User: The target is NAD(P)H-dependent oxidoreductase subunit E from Eubacteriales, possibly a single domain of it.

Target sequence: MKRLQVQVCACNKCIMMGAMEIMENIESLKKLKVQLRLQTQIDLIMDKKICGDLSDDAAPVVIINDEVIEQATPEIVMEKIVKLTQRK

Starting nanobody, numbered sequentially: QVQLQESGGGLVQAGGSLRLSCATSTHLSRFALVAWFRQAPGKEREFVAVLFGLVDNTDYANSVKNRFTISRDNAKNTVYLQMNSLKPEDTAVYYCAALGLKRSRSDPSNLVNWGQGTQVTVSS

Co-folded model of the target and the binder:
């Protein structure tokens, strides 16, 4: 089983810029994964230190495995997760 | 509040074809995915097909692979299920469901919307 690590920064700026809504969309997709036959396990992590030393202009920050996504939106994050959870 | 309406069901003989429609009250870009499920009498609801609208990708239950095709028409805010080579085992109520994207705190926390279902009956 493939594992996909998704890290969402929970610092004040990222929360203000929509990080919680991004996390909620990912949780909703996880609830459907068995019914949709998704074969990739999604490990969701939310922590205040995820964005590290990145400037406030980077908010919200999401890291998918090793890829850092700055100014993340629900659309961009969900698109990348779906692409990474689908098999050829 | 998003509304889904299925149509296109009916009675068809085995080997025949039907196309189901799931009309939505909003642009399809508002959904992360749209899926078809079905429920036969006395059975649990089962997955049939899914369209991942953000990436234009699809997946199918093994029982319908190569016979059913999910597609969309963005101009009509409609998702279709083309069902070919129908079998009596395909008899069920077919439901569409959509997972919406939550973009703001004012958006509903329930991101899954269901239609009312349409009956498909396949006779031998």
């Amino acid at each position: 089983m493939k594992r996909l690590q998704v890290q969402v920064c929970a610092c004040n700026k990222c929360i203000m810029m929509g990080a919680m809504e991004i996390m909620e969309n990912i949780e909703s997709l996880k609830k459907l994964k068995v019914q949709l036959r998704l074969q990739t396990q999604i490990d969701l992590i939310m922590d205040k230190k995820i964005c590290g030393d990145l400037s406030d202009d980077a908010a919200p920050v999401v890291i998918i495995n090793d890829e850092v996504i700055e100014q993340a939106t629900p659309e961009i994050v969900m698109e990348k997760i779906v692409k990474l959870t689908q098999r050829k | 509040q998003v509304q889904l309406q299925e149509s296109g069901g009916g009675l068809v003989q085995a080997g025949g074809s039907l196309r189901l429609s799931c009309a939505t009250s909003t642009h399809l870009s508002r959904f992360a995915l749209v899926a078809w499920f079905r429920q036969a009498p006395g059975k649990e609801r089962e997955f049939v097909a899914v369209l991942f609208g953000l990436v234009d990708n699809t997946d199918y239950a093994n029982s319908v692979k190569n016979r059913f095709t999910i597609s969309r028409d963005n101009a009509k805010n409609t998702v279709y299920l083309q069902m070919n080579s129908l079998k009596p085992e395909d008899t069920a109520v077919y439901y569409c469901a959509a997972l919406g994207l939550k973009r703001s705190r004012s958006d509903p926390s329930n991101l899954v919307n269901w239609g009312q279902g349409t009956q498909v009956t396949v006779s031998s």

Expert: Every structure and outcome here is a computational prediction, not an assay result.

User: Binder R103, in CDR3, forms a salt bridge with target E75. How would you characterise the impact of R103->F on the bound state?

Expert: Its predicted stability is about unchanged, so R103 stays. The ring lies against target P74 and E75, perhaps offsetting the lost salt bridge, while binder L101 loses contact with E75.

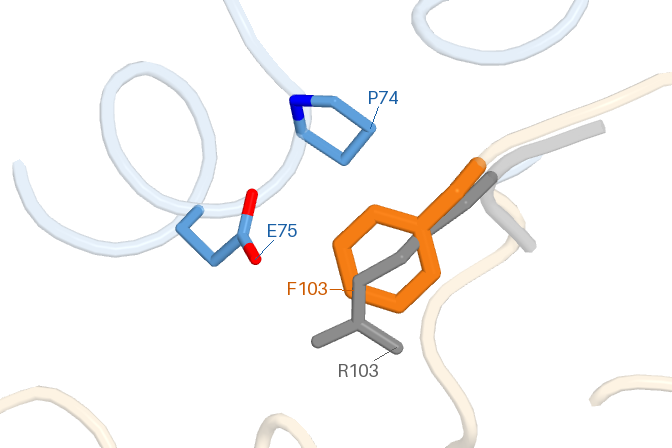
R103->F beside target P74 and E75, with the old side chain gray, the new one orange and target residues blue. Each close-up shows one of several predicted models, with close polar atoms joined by dashes; the text goes by what most predictions agree on, which may be fewer bonds.

User: In CDR2, N57 only grazes target Q86. Predict the outcome of N57->S on complex formation.

Expert: Complex formation is predicted to be favoured, and this becomes the working design. Serine makes a hydrogen bond to Q86, the likely source of the gain.

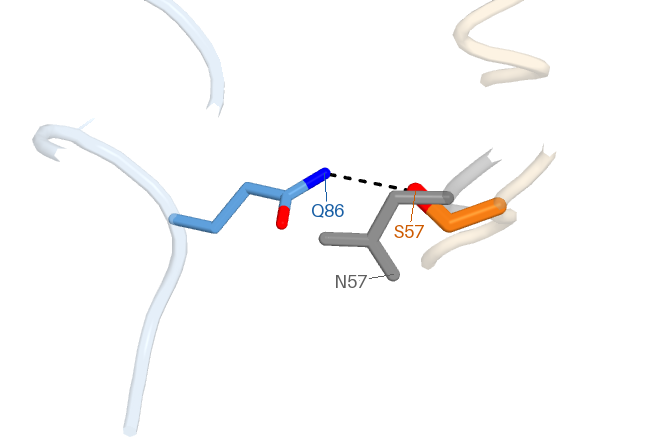
N57->S beside target Q86.

User: In CDR2, L54 touches target M78, and V55 touches target E79, V82 and K83; CDR3's G100 brushes target N25. Could L54->Y/V55->T/G100->T boost predicted binding?

Expert: No, predicted binding falls sharply, and the variant is dropped. It has no reliable docked arrangement. Added bulk or polarity may disturb the fit, but no single substitution can be blamed.

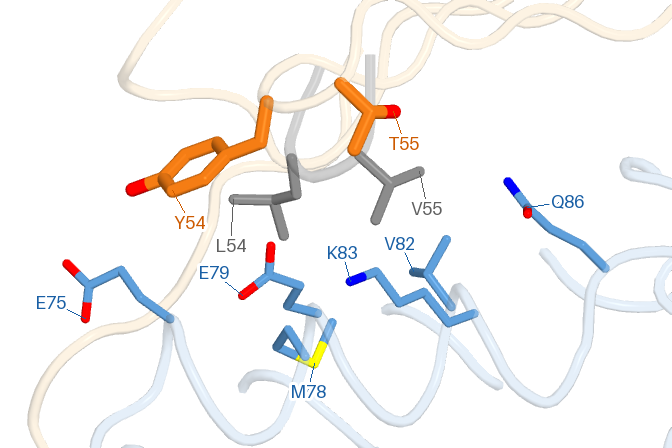
L54->Y and V55->T, overlaid on the earlier pose, near target M78, E79, V82 and K83.

User: CDR2's F52 rests on target V82. CDR3's K102 contacts target E21, E24 and N25, and R103 pairs with target E75. Would F52->T/K102->Q/R103->Y be expected to bind less well than the working design?

Expert: Yes, much weaker binding is predicted, so it is set aside. No convincing complex emerges. Position 103 has already tolerated a ring, so losing F52's bulk or K102's salt bridge to E24 seems more suspect, though neither is isolated.

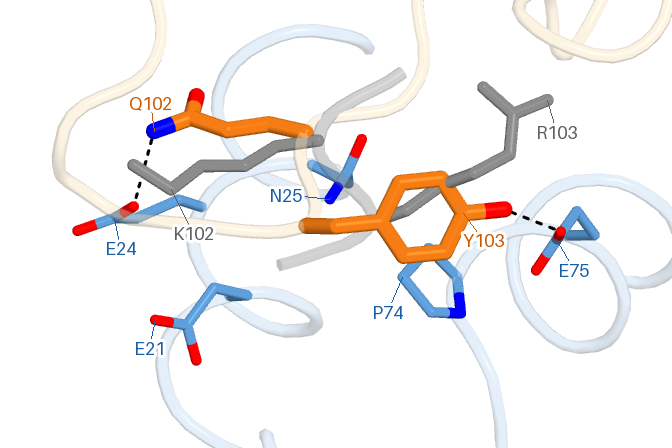
K102->Q and R103->Y near target E21, E24, N25, P74 and E75.

User: V55 sits against target E79, V82 and K83. What does V55->D do to the bound state?

Expert: It is predicted to be destabilised, so valine stays. Aspartate pairs with K83 but approaches the likewise negative E79, and binder F37 loses target L36. Repulsion and lost nonpolar packing probably outweigh the new salt bridge.

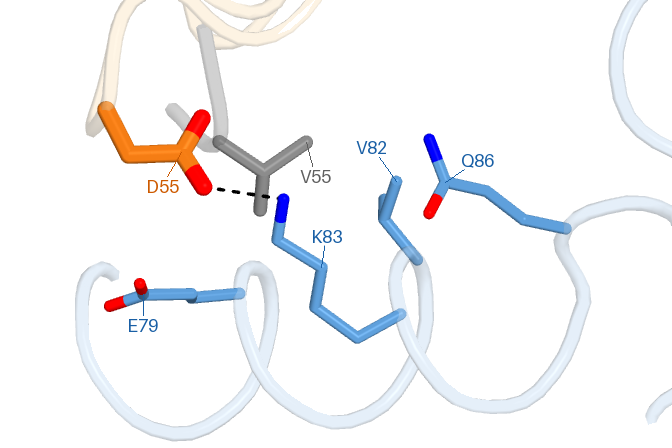
V55->D among target E79, V82, K83 and Q86.

User: CDR1's A32 has no stable target contact, S57 hydrogen-bonds to target Q86, and CDR3's V112 touches target L32. Predict how A32->F/S57->Y/V112->I affects complex formation.

Expert: It is predicted to be favoured, and all three enter the working design. F32 reaches target L29, M78 and V82, Y57 leans on Q86, and I112 adds target S28. Binder L33 gains target L32, while binder L54 loses M78. Greater hydrophobic burial probably helps, although this variant cannot apportion the credit.

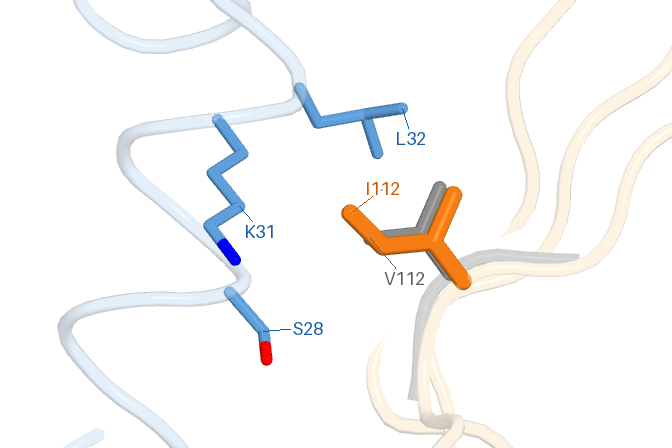
V112->I beside target S28, K31 and L32.

User: CDR3's L101 covers target P74, E75 and M78. Could L101->T strengthen predicted binding?

Expert: No, it is predicted to weaken binding, and leucine stays. Threonine keeps only P74. Binder F32 trades target L29 and V82 for N25, P74 and E75, suggesting that it shifts toward the vacated space at the expense of its own site.

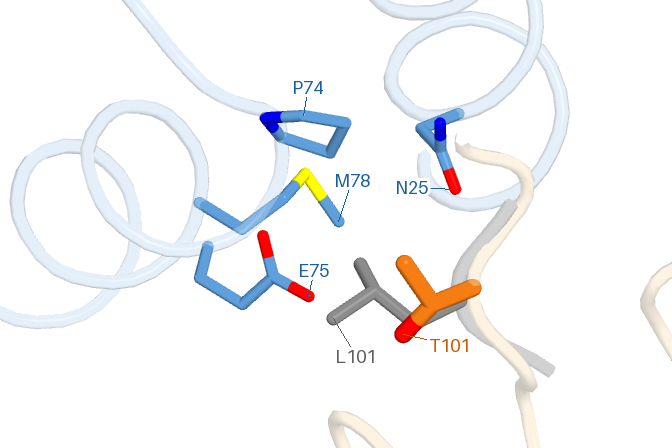
L101->T near target N25, P74, E75 and M78.

User: Would L101->D, at that same patch, be expected to bind less well than the working design?

Expert: Yes, far weaker binding is expected, and it is discarded. The binder finds no dependable placement. Aspartate probably both gives up hydrophobic contact and brings a negative charge near target E75.

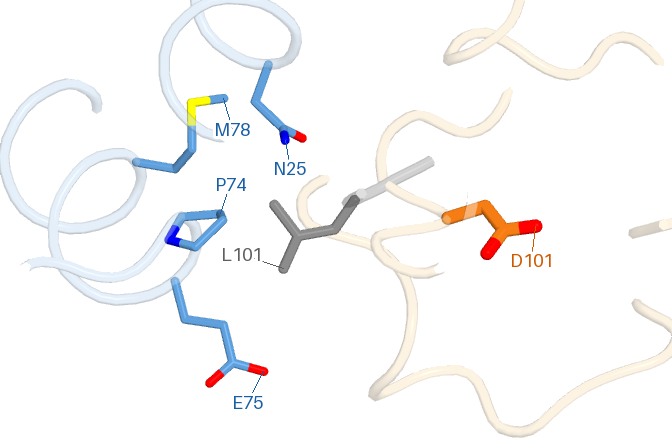
L101->D near target N25, P74, E75 and M78.

User: How would you characterise the bound state with L101->A?

Expert: It is strongly destabilised in the prediction, so L101 remains. Alanine only skims target N25 and E75. Binder F32 again leaves target L29 and V82 for P74 and E75, and binder R105 gains a backbone hydrogen bond to target E21. Together, these variants suggest that position 101 needs nonpolar bulk.

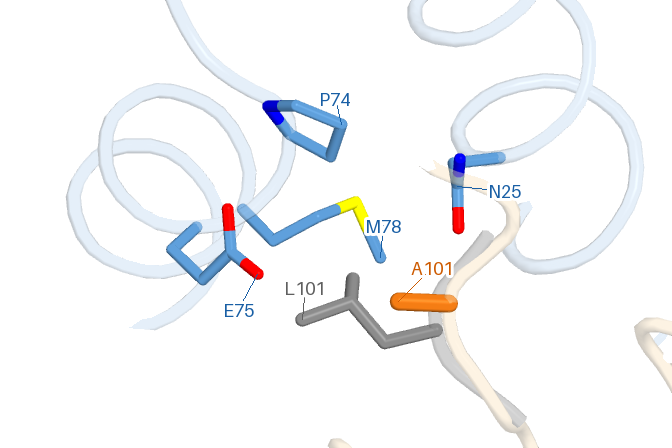
L101->A near target N25, P74, E75 and M78.

User: F32 nestles against target L29, M78 and V82. Predict the effect of reverting it, F32->A, on complex formation.

Expert: It is predicted to be disfavoured, so F32 is kept. Alanine hardly reaches M78, although binder R105 again adds a backbone hydrogen bond to target E21. This isolates the ring's contribution, which likely comes from covering that hydrophobic patch.

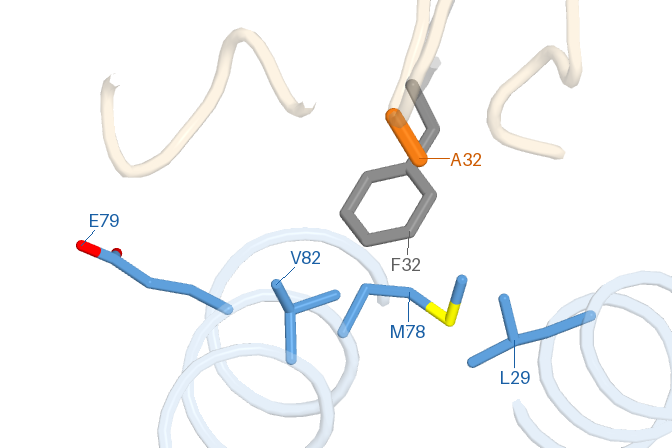
F32->A near target L29, M78, E79 and V82.

User: CDR2's G53 makes no consistent contact with the target. Could G53->L boost predicted binding?

Expert: Yes, it is predicted to, and it joins the working design. Leucine makes no steady contact either, but binder Y57 gains a hydrogen bond to the backbone of target R87, while binder L33 loses target L32. The effect may be indirect, through loop shape; the contacts leave this open.

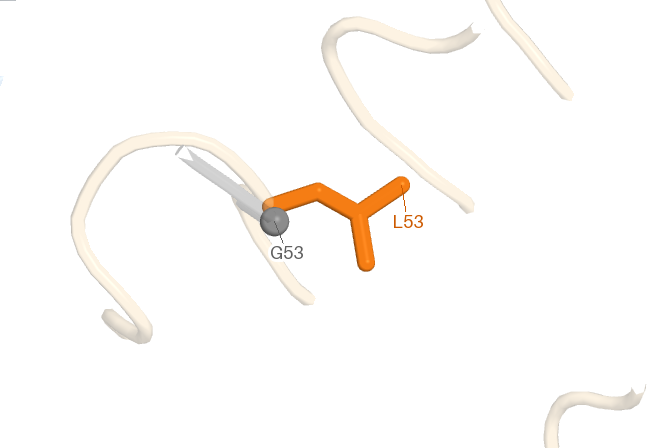
G53->L, with no target residue close enough to draw.

User: V55 meets target E79, V82 and K83; L101 meets target P74, E75 and M78; CDR3's L111 meets target N25 and S28. Is weaker binding expected from V55->R/L101->H/L111->S?

Expert: Yes, far weaker binding is predicted, and the working design stands. No credible binding mode appears. Three nonpolar side chains turn polar together, so the cause is unresolved, though the result fits L101's earlier sensitivity.

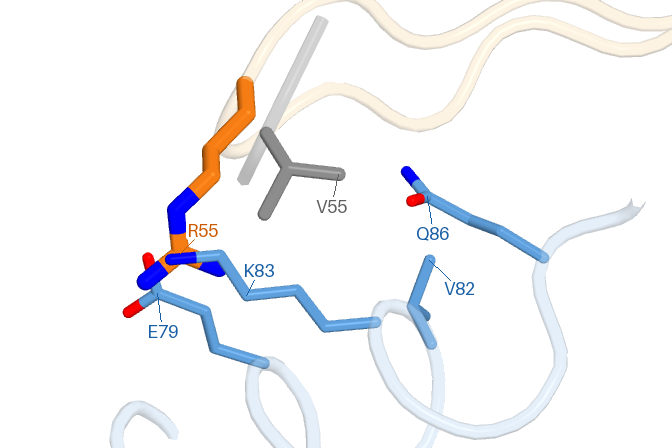
V55->R, overlaid on the earlier pose, near target E79, V82, K83 and Q86.

User: CDR1's L33 lightly touches target L29 and L36. How does L33->V affect the bound state?

Expert: It is predicted to be destabilised, so leucine stays. Valine contacts L36 and binder F52 gains target L38, but binder F37 loses L36, binder L99 loses L29, and binder S109 loses its hydrogen bond to target E24. L33 may therefore help position its neighbours.

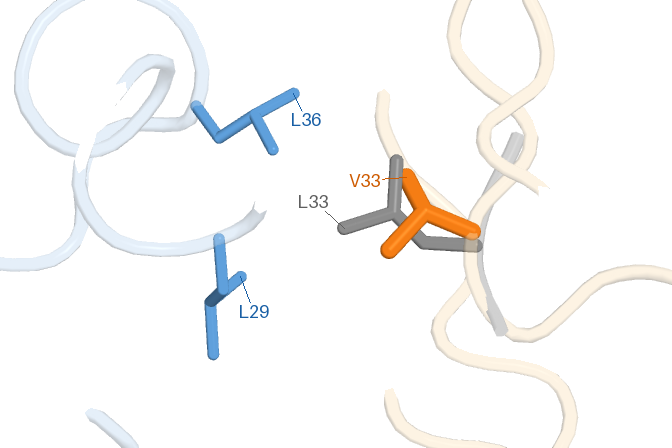
L33->V beside target L29 and L36.

User: Y57 lies on target Q86 and hydrogen-bonds to the backbone of target R87. Predict the outcome of Y57->R on complex formation.

Expert: It is predicted to be about unaffected, and Y57 is retained. Arginine hydrogen-bonds to target T85 and the backbones of target V82 and T85, apparently exchanging one set of polar contacts for a comparable one.

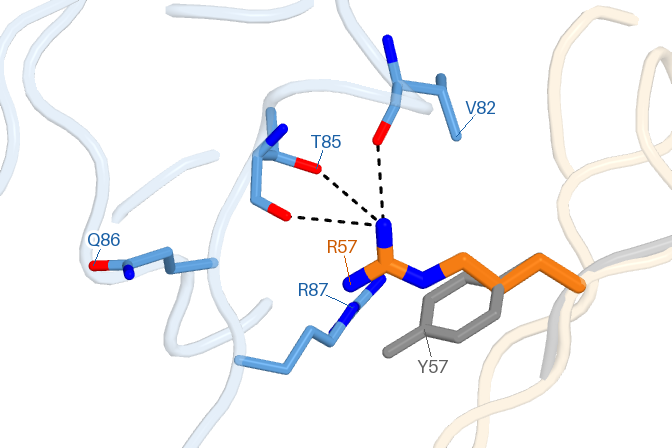
Y57->R near target V82, T85, Q86 and R87.

User: F52 touches target V82, Y57 engages target Q86 and R87, and I112 touches target K31 and L32. Could F52->D/Y57->S/I112->V boost predicted binding?

Expert: No, predicted binding drops steeply, and none is adopted. The complex cannot be modelled with confidence. S57 and V112 both appeared in earlier working designs, so a charge beside hydrophobic V82 is the likeliest cause, though it is not tested alone.

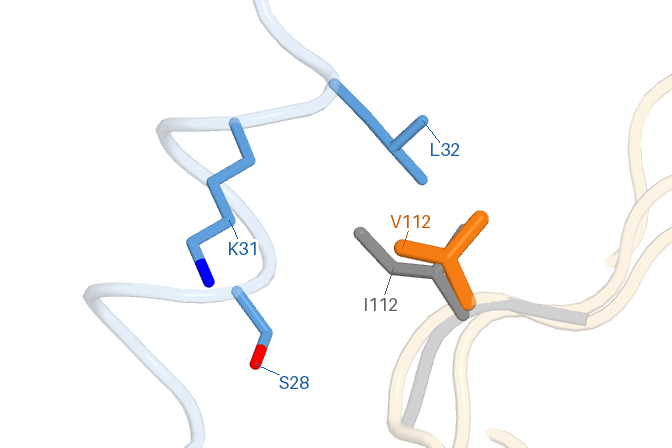
I112->V, overlaid on the earlier pose, near target S28, K31 and L32.

User: F32 contacts target L29, M78 and V82. K102 contacts target E21, with a salt bridge to E24 and a backbone hydrogen bond to N25. I112 contacts target K31 and L32. Would F32->Y/K102->L/I112->L be expected to bind less well?

Expert: Yes, much weaker binding is expected, so it is not kept. Y32 loses V82, L112 loses K31, and L102 keeps its contacts except the salt bridge. Binder R105 also loses its salt bridge to E21, binder S109 its hydrogen bond to E24, and binder L111 its contact with N25. This polar network seems to unravel, but the substitutions' shares cannot be separated.

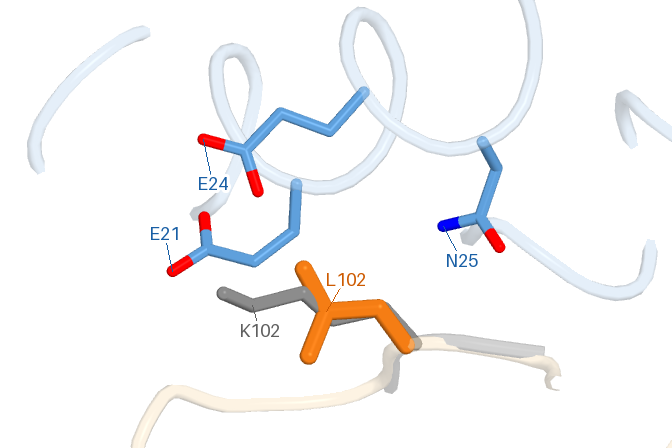
K102->L near target E21, E24 and N25.

User: Which design is best overall, and what does this target want?

Expert: The best carries A32->F/G53->L/N57->Y/V112->I. It is predicted to bind far better than the start, with moderate confidence in the interface.

Final sequence: QVQLQESGGGLVQAGGSLRLSCATSTHLSRFFLVAWFRQAPGKEREFVAVLFLLVDYTDYANSVKNRFTISRDNAKNTVYLQMNSLKPEDTAVYYCAALGLKRSRSDPSNLINWGQGTQVTVSS

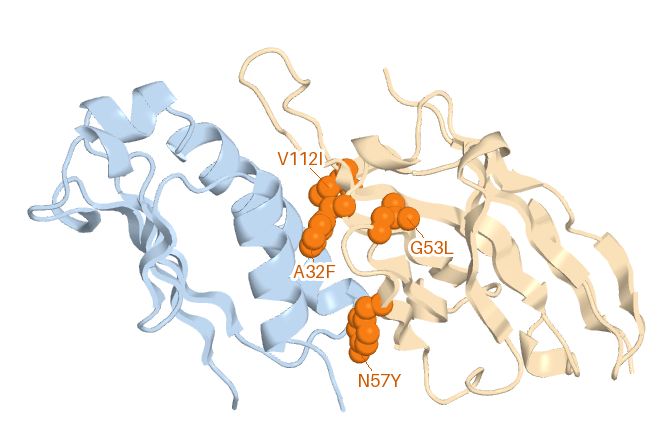
The final complex, with the target pale blue, the binder pale orange and side chains that differ from the start as orange spheres.

The predictions favour nonpolar side chains across the target's helices. The best supported are binder F32 on target L29, M78 and V82, binder L101 on target P74, E75 and M78, and binder V55 on target E79, V82 and K83. Binder L33 and L53 seem to help indirectly. Binder F37, F47, V50, F52, L99, L111 and I112 extend the packing, though none is varied alone.

Around this core, the predicted complex pairs positive binder K102 and R105 with target E24 and E21; K102 changes only in combinations, and R105 never does. Binder position 57 accepts tyrosine or arginine, and 103 arginine or phenylalanine. The predictions argue against shrinking binder positions 32, 33 or 101, placing aspartate at 55 or 101 beside target glutamates, and making several nonpolar contact residues polar at once.